User: What surface of the target does this binder cover? The target is a bacterial transposase IS110-like N-terminal domain-containing protein, and the design is an 82-residue minibinder.

Target: MSKEISMKKSSRMSVIHPHAAGVDIGAEFHVVAVPPDADAAPVRTFQRFTADLHRMSDWLKTCHITTIAMESTGVYWLPAFEIPEAAGFNVILVNAREAKNVPGRKTDVNDAQWLQKLHSFGLLRASFRPEHDISVLRSYLR

Starting binder: DEEDEELYENVLYLFYLYIGAALLIAEEDDLKDPDKYTKEVVNALENLKDFKKYFKKNPEKKKSFRKSFKKNLKKYLKEIKQ

Predicted complex (target, then binder):
């Protein structure tokens, strides 16, 4: 039963972005998470200055990241967005604060790791397309 | 108006976000009692600022929303268990 449930859960929840990173933008530094199997130290911290953001982008390239979800936290996000975008990453700004309230979330998973997981499964706003989702949700709201 | 459309779109986003997130973190005990788990998830969802605002403006839609959310989340939980 436990093994069967795990296999079924895996096949029902498909990874949409296998090369996704999550970034929790802070006032002084950023916490960055890549897939757990992409690096031996899959969570790292970078300061907010230009040289630090270039080092972050270089590290993400070694992890084969192609898409980044970052949480908007005010005015400090702009360089953290523009530098990786210029380096070729697909960067999205998300509001994931509401996802912190889902019951049962483990307390040892930081916000960047949670963002990374949600982004990899296509659950953040960049996967939200009103034209595609409206008819499905209208059915649910009937 | 534009504020109402933005609220509706955010409600749609949160609907799908909570279904997916709940499926990602569901444990064996949650799968054994999907009715209890879906009630916990939908209650957390309904307490969000945008949902409270939406159902204040559309109070007649709350019952059908709860029913639709619970039906869909329970369906996915049972499919995982099977």

Advisor: The binder's first helix lies across a hydrophobic patch that includes target Met13, Val102, Trp114, Leu118, Phe121 and Leu123, bordered by charged Glu98, Lys106 and Arg125. All structures here are modelled, and every effect on binding is predicted from them rather than measured. Each step mutates the parent sequence, meaning the best design so far.

User: Does Y18I with G20Y help or hurt?

Advisor: It is predicted to hurt. Binder Tyr18 rests against target Glu98 and Val102 and hydrogen-bonds to the Glu98 backbone, while binder Gly20 grazes target Met13 and Leu123. The variant cannot be placed reliably, so lost contacts and crowding are only possible explanations.

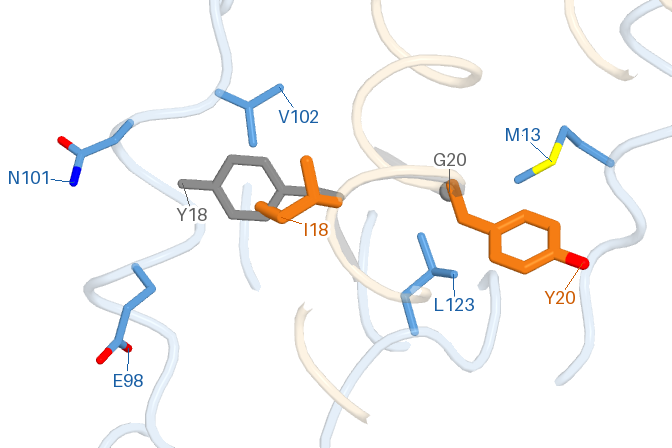
Y18I and G20Y on the parent's pose, with old side chains gray, new ones orange, and target Met13, Glu98, Val102 and Leu123 blue. Only one of the repeated predictions is pictured each time, with dashes for its possible hydrogen bonds; the discussion ignores those that don't recur across predictions.

User: Which way does binding move with L24I and S68K?

Advisor: Neither way, by prediction. Binder Ile24 keeps target Met13 and Phe121 and trades Leu123 for Lys117, suggesting that either aliphatic shape fits. Binder position 68 stays off the interface.

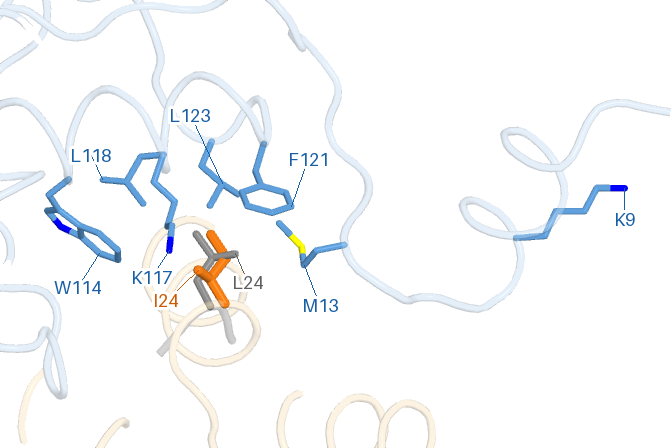
L24I among target Met13, Lys117, Phe121 and Leu123.

User: Do Y13I, L17W and E79K favour binding or disfavour it?

Advisor: They disfavour it in the model. The binder docks differently: its residue 13 leaves target Leu124 and Arg125 for Asn95, and its residue 17 leaves target Ala99, Leu118 and Leu123 for a patch including Trp77 and Phe128. Its residue 79 stops brushing target Arg12. Tryptophan may be too bulky for the original site, but its effect is not isolated.

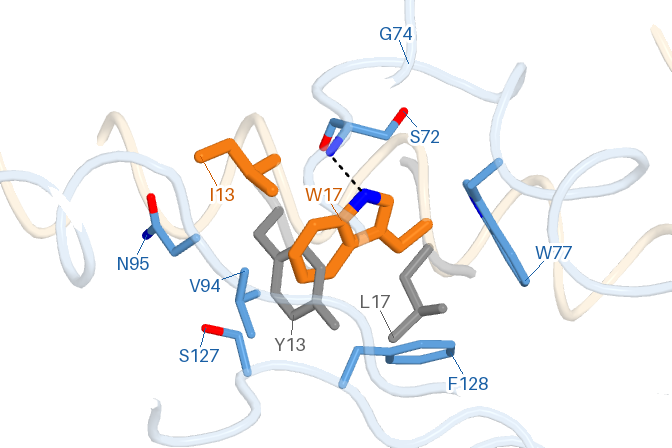
L17W and Y13I near target Trp77, Asn95 and Phe128, with the parent laid onto the new pose.

User: How do Y18F and K81M affect the thermodynamic favourability of binding?

Advisor: It is computed to stay about level. Without its hydroxyl, binder residue 18 cannot bond to the target's Glu98 backbone, and it meets target Leu137 in a different pose, which may compensate. Binder position 81 has no lasting contact either way.

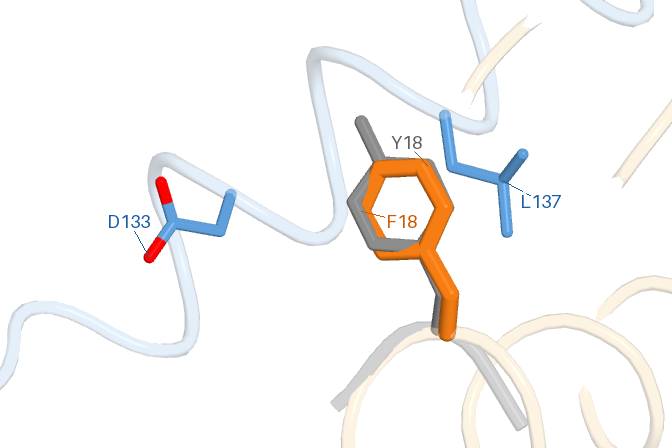
Y18F near target Asp133 and Leu137, with the parent laid onto the new pose.

User: Do Y13L, L31E and I80E help or hurt?

Advisor: They hurt predicted binding. As the pose shifts, binder residue 13 exchanges target Leu124 and Arg125, including a backbone hydrogen bond, for Phe128. Binder Tyr18 and Ile25 also lose some packing, which new contacts from its Tyr8 apparently cannot offset. Binder positions 31 and 80 touch little or nothing.

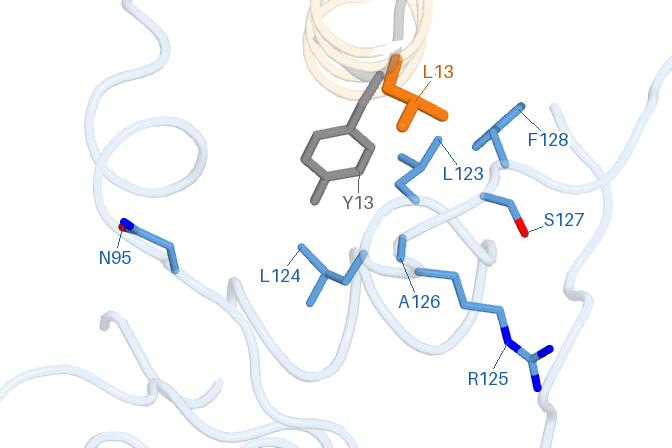
Y13L beside target Leu124, Arg125 and Phe128.

User: In which direction do Y16R and E27Q move binding?

Advisor: Sharply upward, by prediction, and this becomes the parent sequence. Binder residue 27 gives up a salt bridge to target Lys106, instead lying against Arg12 and Met13 and hydrogen-bonding to the Met13 backbone. In the shifted pose, binder Glu28 and Asp29 pair with target Lys117 and Lys106 respectively, and binder Tyr37 reaches target Pro103. Binder Arg16 holds no steady contact. The neutral amide plausibly suits exposed backbone, though the credit belongs to the pair.

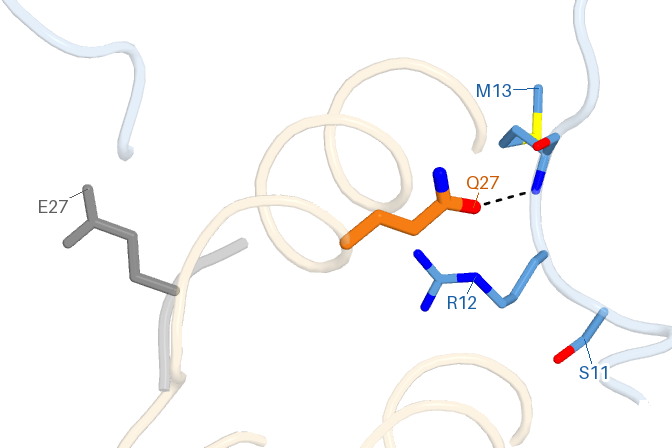
E27Q beside target Ser11, Arg12 and Met13, with the earlier binder laid onto the new pose.

User: Is binding favoured by N10D, Q27E and K71E?

Advisor: It is predicted to be disfavoured. Binder Asp10 turns a hydrogen bond with target Arg125 into a salt bridge, but binder Glu27 loses target Arg12 and Met13 and only skims Lys106. That loss may outweigh the new charge pair. Binder position 71 remains out of contact.

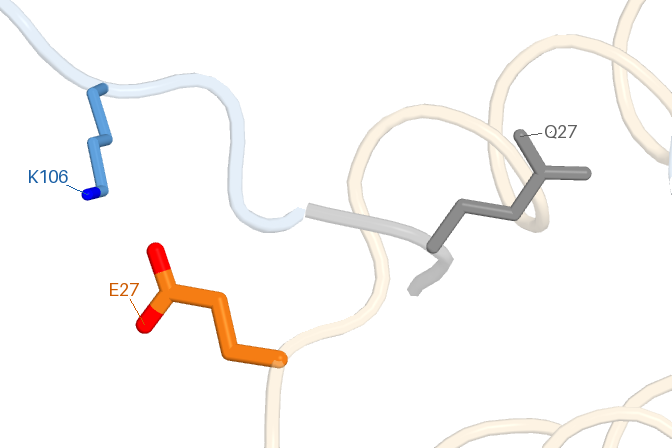
Q27E near target Lys106, with the parent laid onto the new pose.

User: What happens to the favourability of binding with I19E, Q27E and S64K?

Advisor: It goes down in the model. Binder Glu19 and Glu27 form salt bridges with target Arg12 and Lys106 respectively, while binder Lys64 touches nothing. However, the pose shifts, and the bond to the target's Met13 backbone disappears along with the bridges from binder Glu28 and Asp29. The exchange seems a poor one.

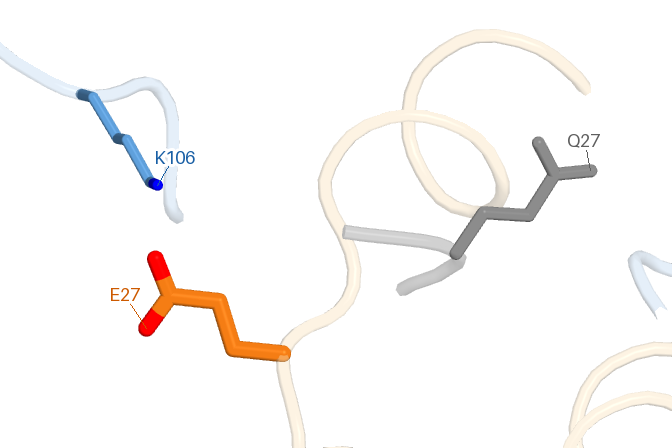
Q27E and target Lys106, with the parent superimposed on the new pose.

User: Does D1S with E46L help or hurt?

Advisor: It is predicted to hurt badly. Neither binder position contacts the target, before or after. The pose shifts and binder Gln27 loses its bond to the target's Met13 backbone, but the contacts do not explain why.

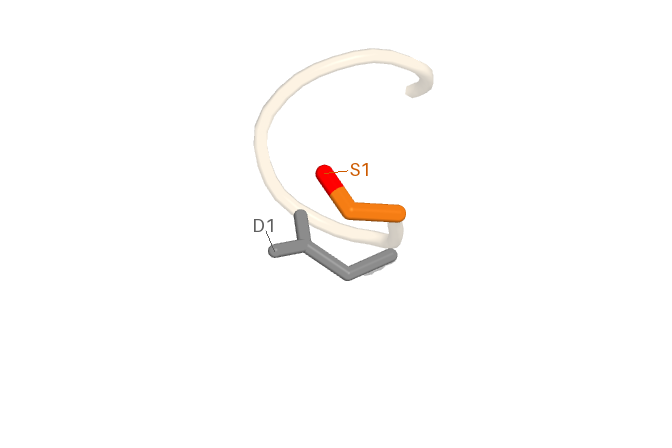
D1S, with no target residue close enough to draw.

User: Which way does binding go with N10Y, I25D and A44T?

Advisor: Downward, as computed, with a shifted pose. Binder Asp25 bonds to the target's Lys106 backbone but abandons Val102, Gly104 and Trp114, a surface that probably prefers a nonpolar partner. Binder Thr44 also loses target Pro103, and binder Tyr10 moves its hydrogen bond from target Arg125 to Glu98, so the blame may be shared.

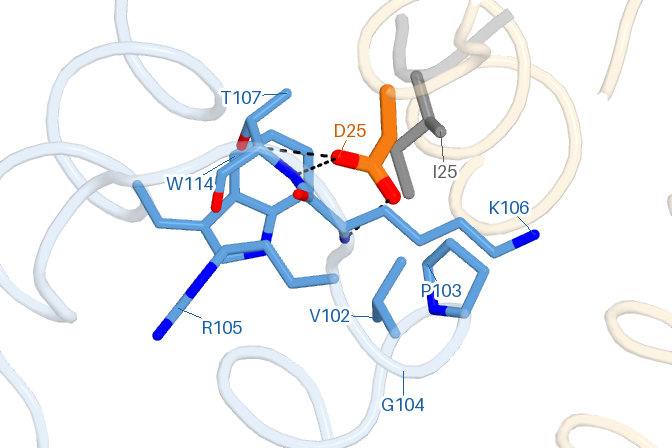
I25D among target Val102, Gly104, Arg105, Lys106 and Trp114.

User: Do I19E, Q27E and D29K favour or disfavour binding?

Advisor: Neither, the prediction suggests. Binder Glu27 keeps target Arg12 but loses Met13, binder Lys29 replaces the bridge to target Lys106 with a bond to the Gly104 backbone, and binder Glu19 stays clear. Glutamate at 27 is thus tolerated here, perhaps because the nearby lysine compensates.

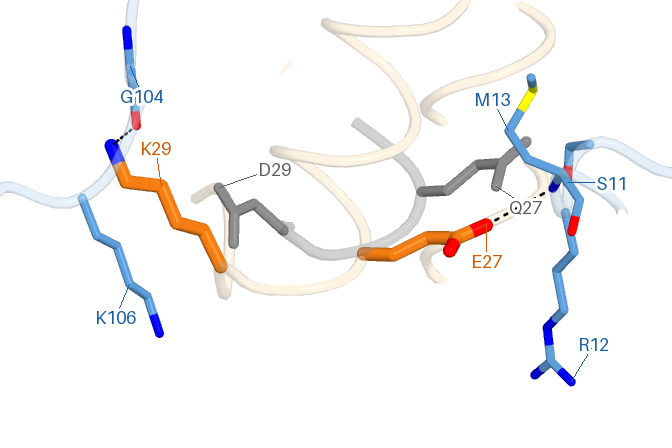
Q27E and D29K near target Arg12, Met13, Gly104 and Lys106.

User: How is thermodynamic favourability affected by A21I, L24I and Y76R?

Advisor: It is predicted to go up, making this the parent sequence. Binder Ile21 retains target Val102 and Trp114 and adds Ala99 and Leu118, apparently filling hydrophobic space that alanine leaves empty. On the binder's fourth helix, Arg76 hydrogen-bonds to the backbone of target Ser10 and Ser11. Binder Ile24 keeps only target Met13 and Phe121. Since L24I appears neutral in its earlier pairing, the other two are likelier contributors.

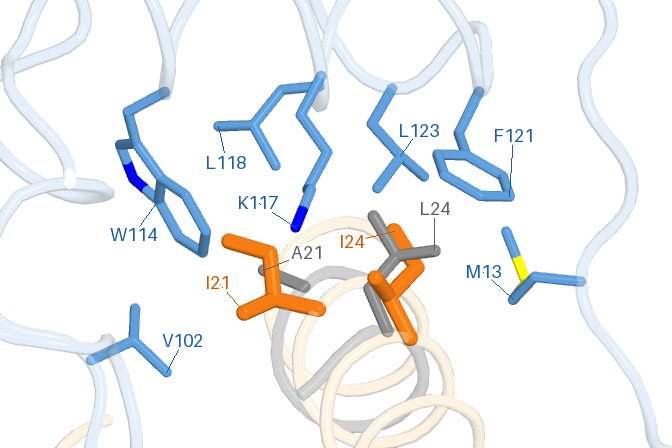
L24I and A21I against target Met13, Val102, Trp114, Leu118 and Phe121.

User: Do N10Y and I21D help or hurt?

Advisor: They are expected to hurt severely, and no dependable pose emerges. Binder Asp21 would bury a charge among target Val102, Trp114 and Leu118, a likely penalty, although replacing binder Asn10, which bonds to target Arg125, may also matter.

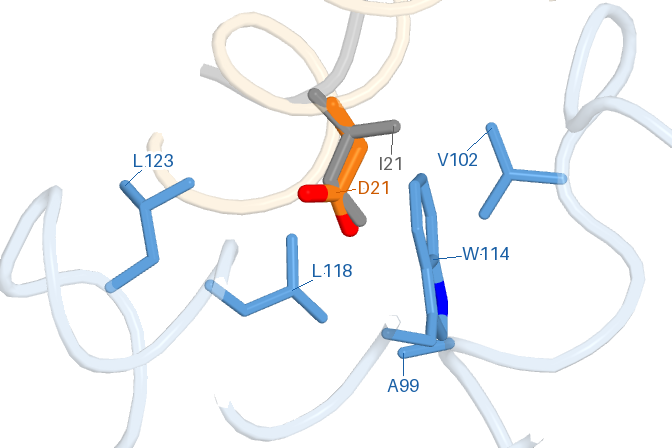
I21D on the parent's pose, among target Ala99, Val102, Trp114 and Leu118.

User: In which direction do Y13V and E40V take binding?

Advisor: Downward in the model. Binder Val13 loses target Leu124 and scarcely reaches Arg125, whereas binder residue 40 keeps touching target Pro103. The shortened side chain at 13 is the likelier cause.

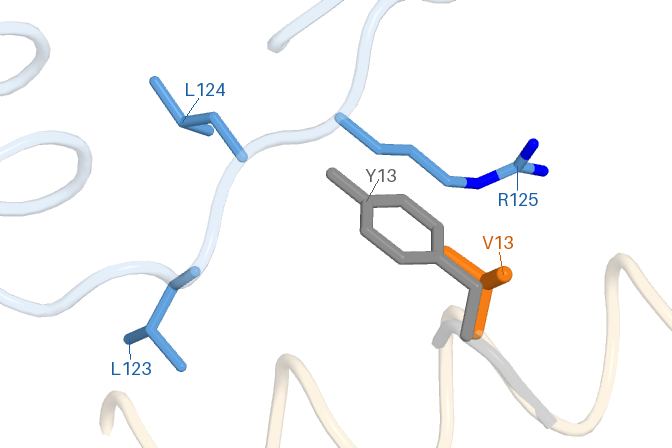
Y13V beside target Leu123, Leu124 and Arg125.

User: Do Q27E and R76Y favour binding?

Advisor: They disfavour it, by prediction. Both restore starting residues, and both lose hydrogen bonds to the target backbone, at Met13 for the first and at Ser10 and Ser11 for the second. Binder Glu79 and Ile80 also release target Ser11, suggesting that this whole edge loosens.

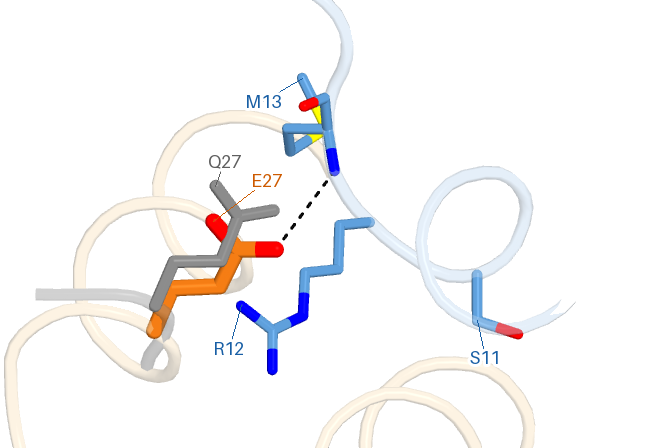
Q27E beside target Ser11, Arg12 and Met13.

User: What do L14Y and N72R do to the favourability of binding?

Advisor: It is essentially unaffected, as computed. Binder Tyr14 leans on target Glu98 as leucine does, so the ring seems to add little. Binder position 72 stays away from the target.

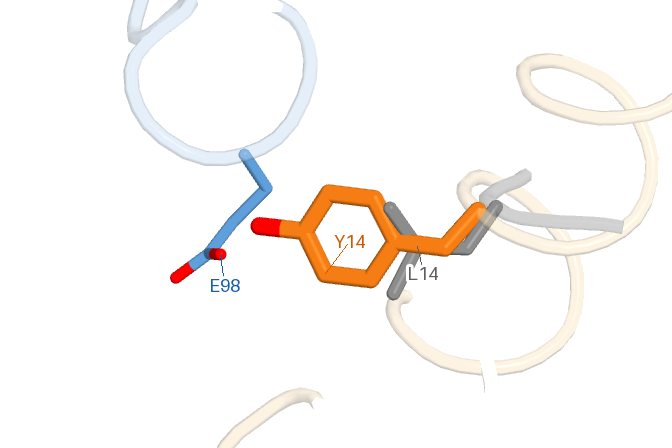
L14Y beside target Glu98.

User: Does K39E with I80V help or hurt?

Advisor: Neither, by prediction. Binder Val80 keeps target Ser11 and adds Arg12, while binder Arg76 loses its bond to target Ser10, possibly an even trade. Binder position 39 makes no stable contact.

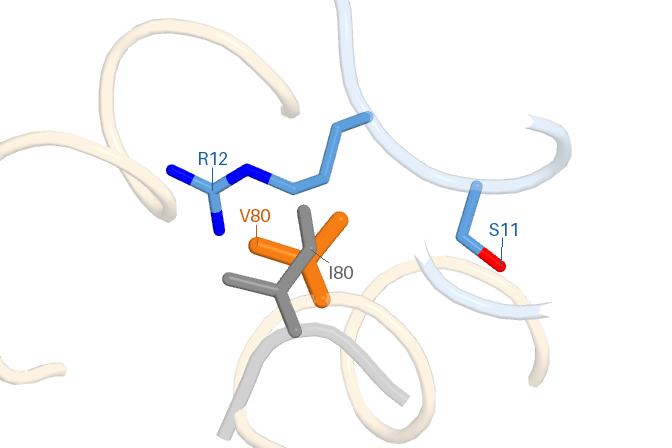
I80V beside target Ser11 and Arg12.

User: Which design is best overall?

Advisor: The one carrying Y16R, A21I, L24I, E27Q and Y76R. Its interface is confidently modelled, and its predicted binding is far better than the starting design's.

Final binder: DEEDEELYENVLYLFRLYIGIALIIAQEDDLKDPDKYTKEVVNALENLKDFKKYFKKNPEKKKSFRKSFKKNLKKRLKEIKQ

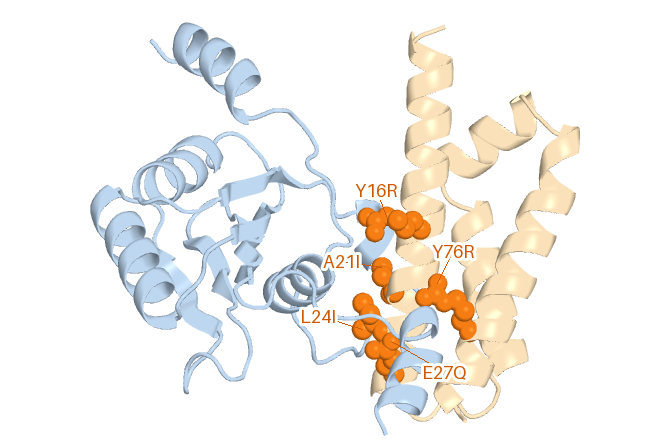
The final complex, with the target pale blue, the binder pale orange and side chains that differ from the start as orange spheres.

User: What does this target want from a binder?

Advisor: The predictions favour a hydrophobic face on the binder's first helix: Ile21 against target Val102, Trp114 and Leu118, supported by binder Leu17, Ile25 and either leucine or isoleucine at 24. They also favour tyrosine at binder position 13, over target Leu124 and Arg125.

At the rim, they favour hydrogen-bond donors, binder Gln27 and Arg76, facing the target backbone from Ser10 to Met13, with binder Glu28 and Asp29 meeting target Lys117 and Lys106.

They argue against acids at binder positions 21 and 25, smaller aliphatic residues at 13, tryptophan at 17 and, usually, glutamate at 27. An added salt bridge does not ensure a predicted gain, and mutations away from the interface can still be costly. Because these mutations come in groups, each single-position preference remains an inference.